The target is the peptidase A2 domain-containing protein from Nephila pilipes.

Target sequence: MVINRLYLSDRTSRSKYLIDTGADVSVIPLTTASQHLPPASLQLFAANGTVISTYGQQLVTLDLGLRRVFKWPFIIAAVSQPIIGADFLRHYGLLVDIRHGRLWTR

Starting binder: MLEVKATLFRAFKDSRVVQLIAEDKKTEDTGLRVVRVDKDGNIIAKLMPSQNPTLAKKLKKAYKILKKEGFFKDLFKGKEGEKKVLVN

Every structure here is a prediction, and every statement about binding is inferred from those structures, with nothing measured.

## Variant 1: L32->N

We begin in the binder's third strand, where asparagine replaces L32. That leucine rests against target Q57, P73 and I75, and its backbone hydrogen-bonds to Q57. Predicted affinity falls sharply. The variant cannot be placed reliably on the target, but a polar amide is probably a poor partner for proline and isoleucine.

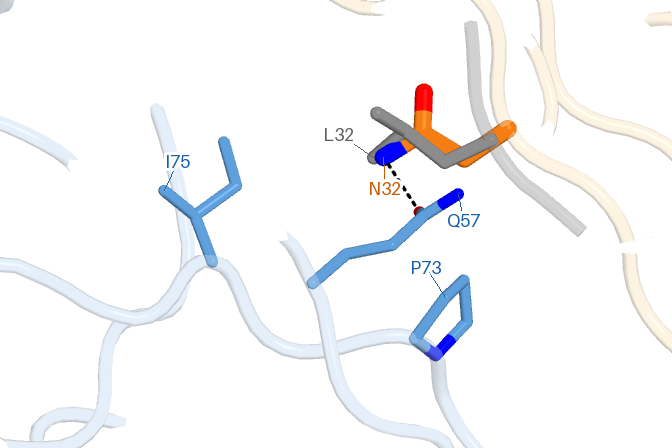
L32->N beside target Q57, P73 and I75, with the old side chain gray, the new one orange and target residues blue. Dashes in these pictures mark polar contacts in a single prediction; a bond that most other predictions lack is treated as absent in the text.

## Variant 2: V34->R

Further along that strand, V34 touches target L42, and we make it arginine. The modelled interface deteriorates badly, leaving no trustworthy contacts to inspect. A long, charged side chain likely fits poorly against this nonpolar surface.

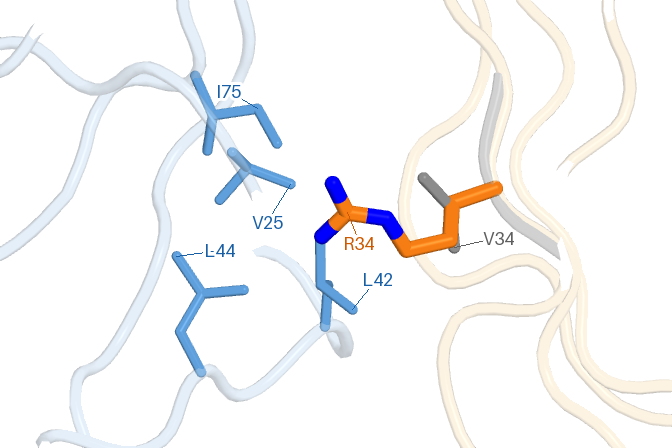
V34->R laid onto the earlier design's pose, with target V25, L42, L44 and I75.

## Variant 3: L47->P

In the fourth strand, L47 meets target S41 and L42 through packing and backbone hydrogen bonds. With proline here, predicted affinity falls steeply, and the binding geometry becomes uncertain. Proline lacks a backbone NH and restricts the chain's shape, so it plausibly disrupts the pairing of the backbones.

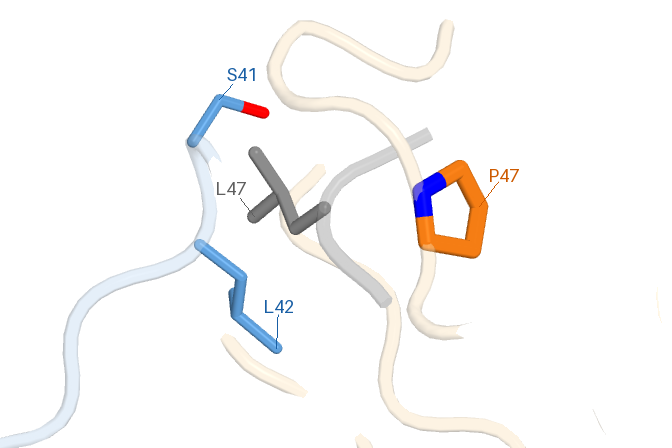
L47->P with target S41 and L42.

## Variant 4: D29->Y

Next, tyrosine replaces D29, a third-strand residue that only grazes target L59. The modelled interface deteriorates. No dependable complex emerges, and so faint an original contact explains little, though the ring may be too bulky.

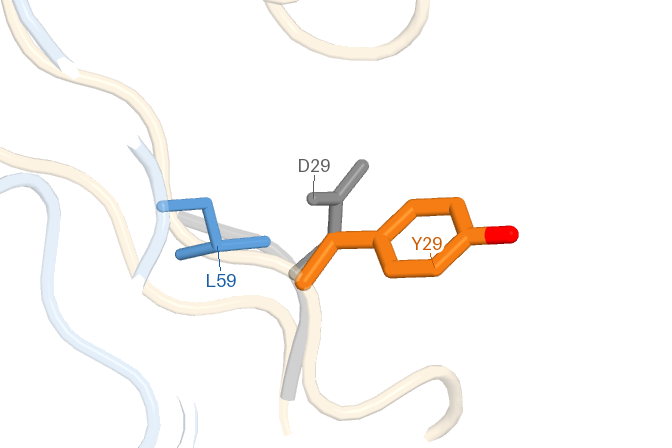
D29->Y beside target L59.

## Variant 5: T30->E

Its neighbour T30, which leans on target P73, becomes glutamate. We see a large fall in predicted affinity. The new contacts are unclear, but holding a charge against a nonpolar proline ring is probably costly.

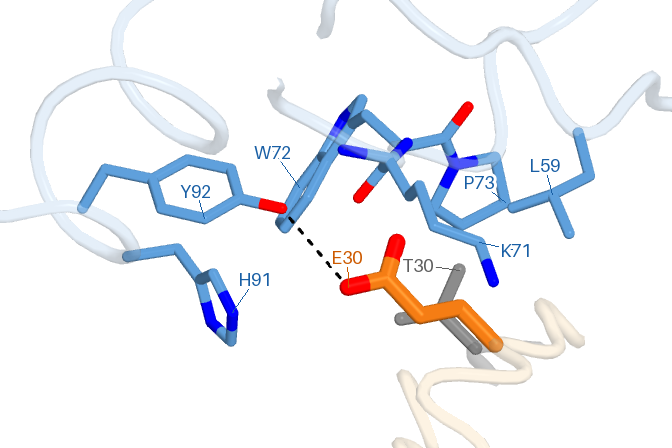
T30->E among target L59, K71, W72, P73, H91 and Y92.

## Variant 6: Q51->I

In a binder loop, Q51 touches target Q57 and hydrogen-bonds to its backbone. Substituting isoleucine leaves predicted affinity about level. I51 keeps the packing without the hydrogen bond, suggesting that the bond contributes little. We keep glutamine.

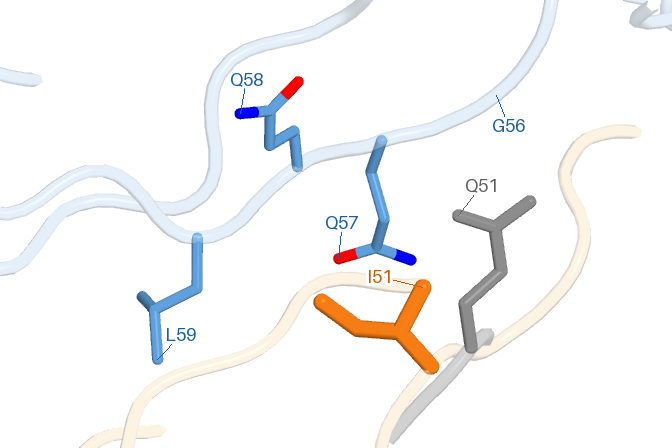
Q51->I with target G56, Q57, Q58 and L59.

## Variant 7: I21->L

Now take I21, which lies against target W72 from the second strand, and swap it for its isomer, leucine. Predicted affinity falls, and the binder's placement is no longer clear. Both residues are hydrophobic, so shape is the likely cause: isoleucine branches next to the backbone, which suits a strand and may fit the tryptophan better.

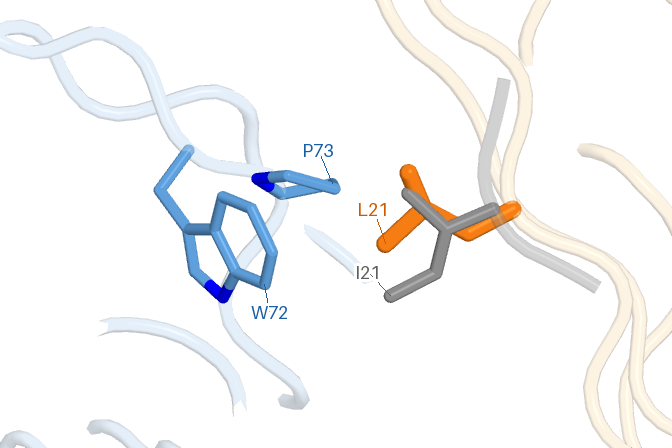
I21->L beside target W72 and P73.

## Variant 8: R10->L

In the first strand, leucine replaces R10, which lies along target F45. The modelled interface deteriorates severely. Without a reliable complex, we can only suppose that the site needs arginine's reach or charge, both of which leucine lacks.

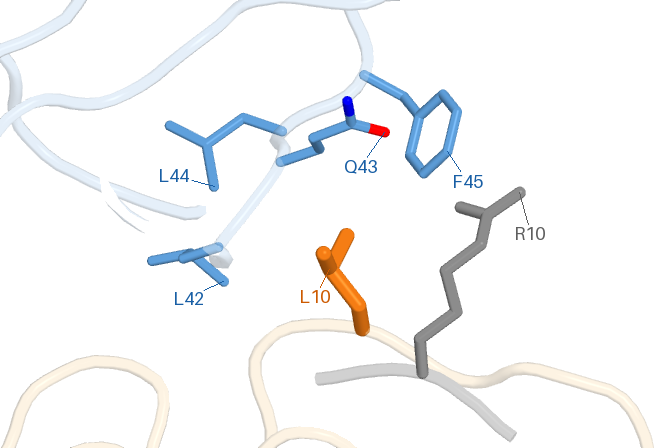
R10->L with target L42, Q43, L44 and F45.

## Variant 9: D29->L

We return to D29 and its glancing contact with target L59, this time with leucine. Predicted affinity hardly moves. L29 also just brushes L59, while binder E28 loses its salt bridge to target R68 and binder Q51 its hydrogen bond to target Q57. Aspartate's charge therefore seems dispensable, which fits the idea that tyrosine's trouble is bulk. The starting design is still the running best.

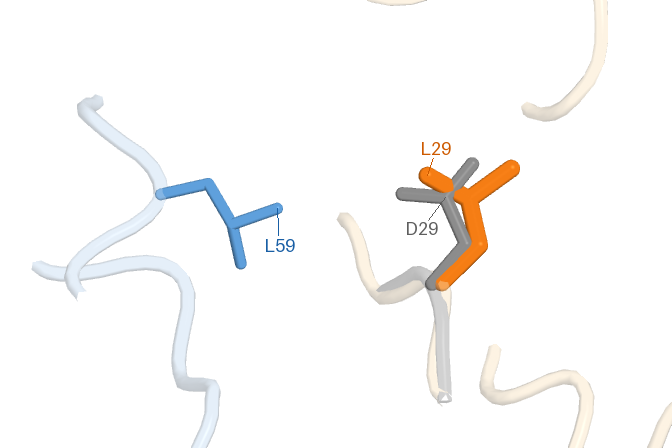
D29->L beside target L59.

## Variant 10: T30->I

T30, the threonine against target P73, now becomes isoleucine. Predicted affinity rises sharply, and this becomes the running best. I30 touches target W72 as well as P73. Trading a hydroxyl for more hydrocarbon likely suits these rings, consistent with glutamate's poor showing. The gain comes even though binder E28 loses its salt bridge to target R68 and binder L32 loses touch with target I75.

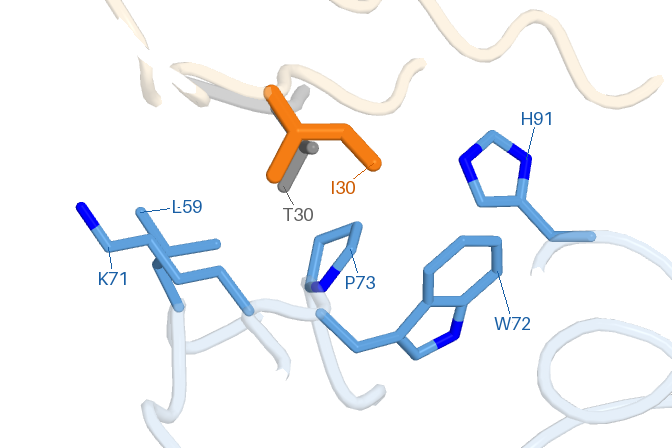
T30->I among target L59, K71, W72, P73 and H91.

## Variant 11: L32->M

With I30 in place, we put methionine at L32, which now contacts target Q57 and P73. The modelled interface improves, and we carry M32 forward. It keeps those contacts, including the backbone hydrogen bond to Q57, and reaches target I75 again. A longer, flexible side chain that stays nonpolar, unlike asparagine, seems to span this patch well.

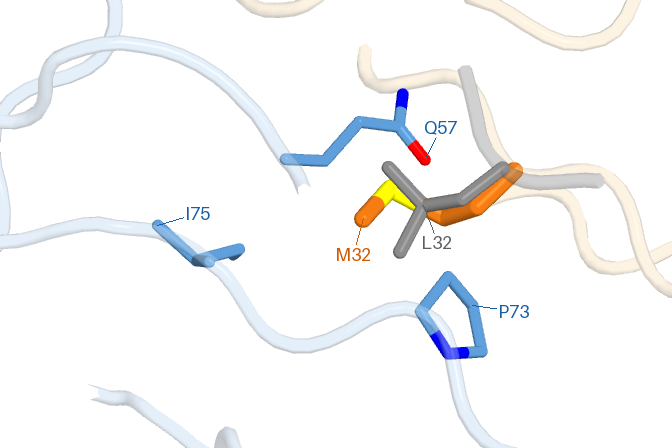
L32->M with target Q57, P73 and I75.

## Variant 12: T7->Q

Glutamine replaces T7, a first-strand residue with no consistent target contact. There is no appreciable change in predicted affinity, so threonine stays. Q7 does hydrogen-bond to target R90, but that bond may merely replace ones both side chains make with water.

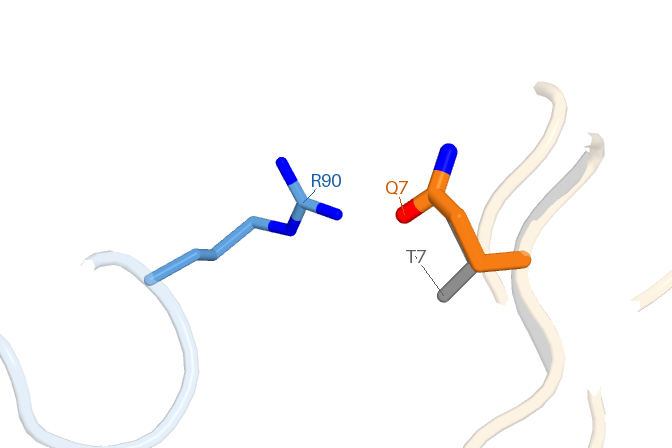
T7->Q beside target R90.

## Variant 13: Q51->T

In the running best, loop residue Q51 simply rests against target Q57. When it becomes threonine, the modelled interface holds steady, and the substitution is not kept. T51 touches the same residue, and binder I30 picks up target L59. As with isoleucine, position 51 appears tolerant.

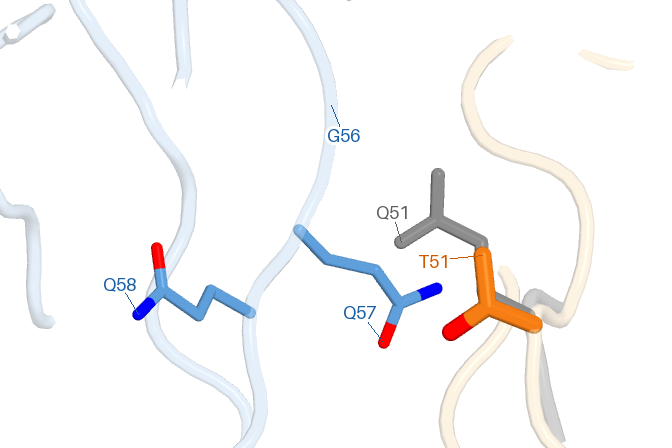
Q51->T with target G56, Q57 and Q58.

## Variant 14: E23->N/M32->Y

Here two substitutions arrive together. Asparagine replaces second-strand E23, which touches and hydrogen-bonds to target H91, and tyrosine replaces M32 against target Q57, P73 and I75. Predicted affinity falls a long way, and the arrangement of the complex is uncertain. Asparagine may be too short for the histidine, or tyrosine too large for its patch; we cannot separate the two.

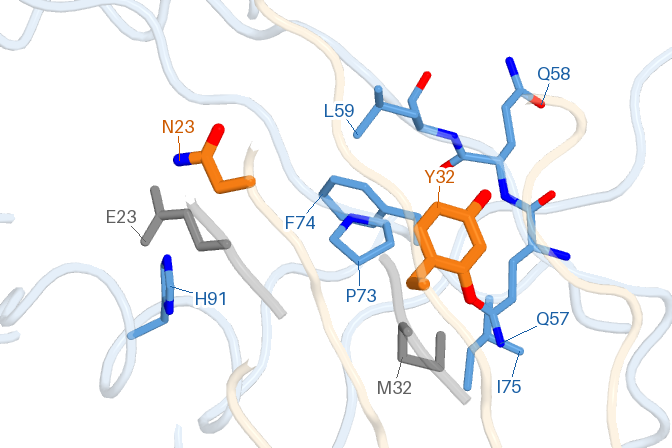
E23->N/M32->Y with target Q57, Q58, L59, P73, F74, I75 and H91.

## Variant 15: V34->I/M48->E

V34, against target L42, becomes isoleucine, while loop residue M48, against target A40, L42, G56 and Q57, becomes glutamate. The modelled interface improves, and both substitutions join the running best.

I34 reaches target I75 as well as L42, plausibly adding nonpolar contact without arginine's charge. E48 gives up methionine's packing and hydrogen-bonds through its backbone to target Q57. Elsewhere, binder F9 gains contact with target D24, and binder Q19 touches and hydrogen-bonds to target D87. Binder E23 loses its packing against target H91, and binder L47 loses its packing against target S41 and its backbone bond to L42. With so much shifting, neither substitution can take the credit alone.

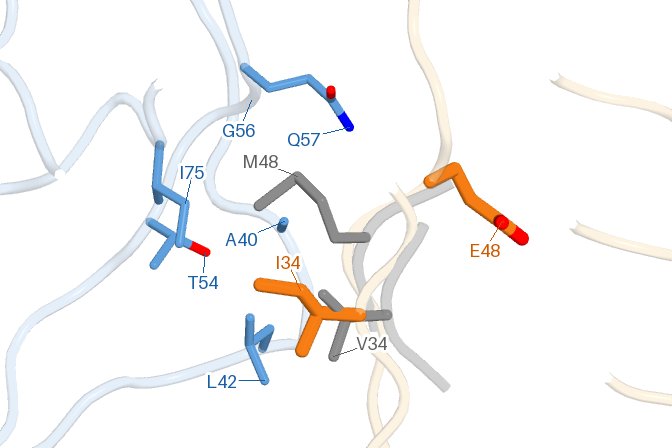
V34->I/M48->E with target A40, L42, T54, G56, Q57 and I75.

## Variant 16: I30->V

I30, now lying against target K71 and P73, is shortened to valine. Predicted affinity is essentially unchanged, so isoleucine stays. V30 touches target W72 and P73. Target K71 gains a hydrogen bond to the backbone of binder T27 and a salt bridge to binder D29, and binder E28 pairs with target R68 again. Either branched, nonpolar side chain appears to serve here.

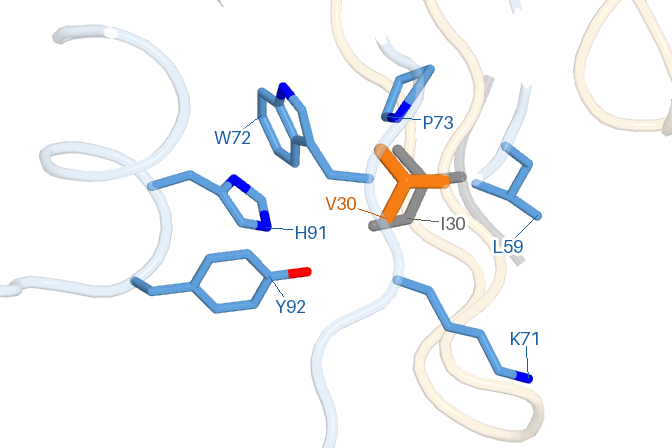
I30->V among target L59, K71, W72, P73, H91 and Y92.

## What the predictions favor

The best design overall is variant 15, carrying T30->I/L32->M/V34->I/M48->E, with predicted affinity far above the start.

Its sequence: MLEVKATLFRAFKDSRVVQLIAEDKKTEDIGMRIVRVDKDGNIIAKLEPSQNPTLAKKLKKAYKILKKEGFFKDLFKGKEGEKKVLVN

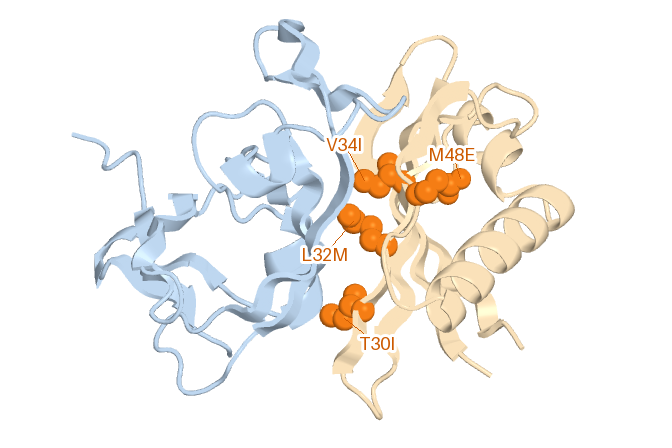
The whole final complex, with the target pale blue, the binder pale orange and side chains that differ from the start as orange spheres.

Above all, the predictions favor a nonpolar face on the binder's third strand, covering the target around P73, I75 and L42. That means isoleucine or valine at position 30, methionine ahead of leucine at 32, and a branched hydrophobic residue at 34, where isoleucine is tested only alongside E48.

Around that face, they favor keeping binder I21 against target W72, and binder L47 against target L42, G56 and I75, in a strand able to pair with the target's backbone. Binder R10 is also worth keeping: in the final model it forms a salt bridge with target D24 and hydrogen-bonds to the backbone of target F45. Binder Q19 and E23 add hydrogen bonds to target D87 and H91, though no variant isolates their value.

The substitutions tried at binder positions 7, 29 and 51 offer no predicted gain. What the models disfavor is charge or a polar amide on the nonpolar face, proline at 47, leucine at 10 or 21, and tyrosine at 29.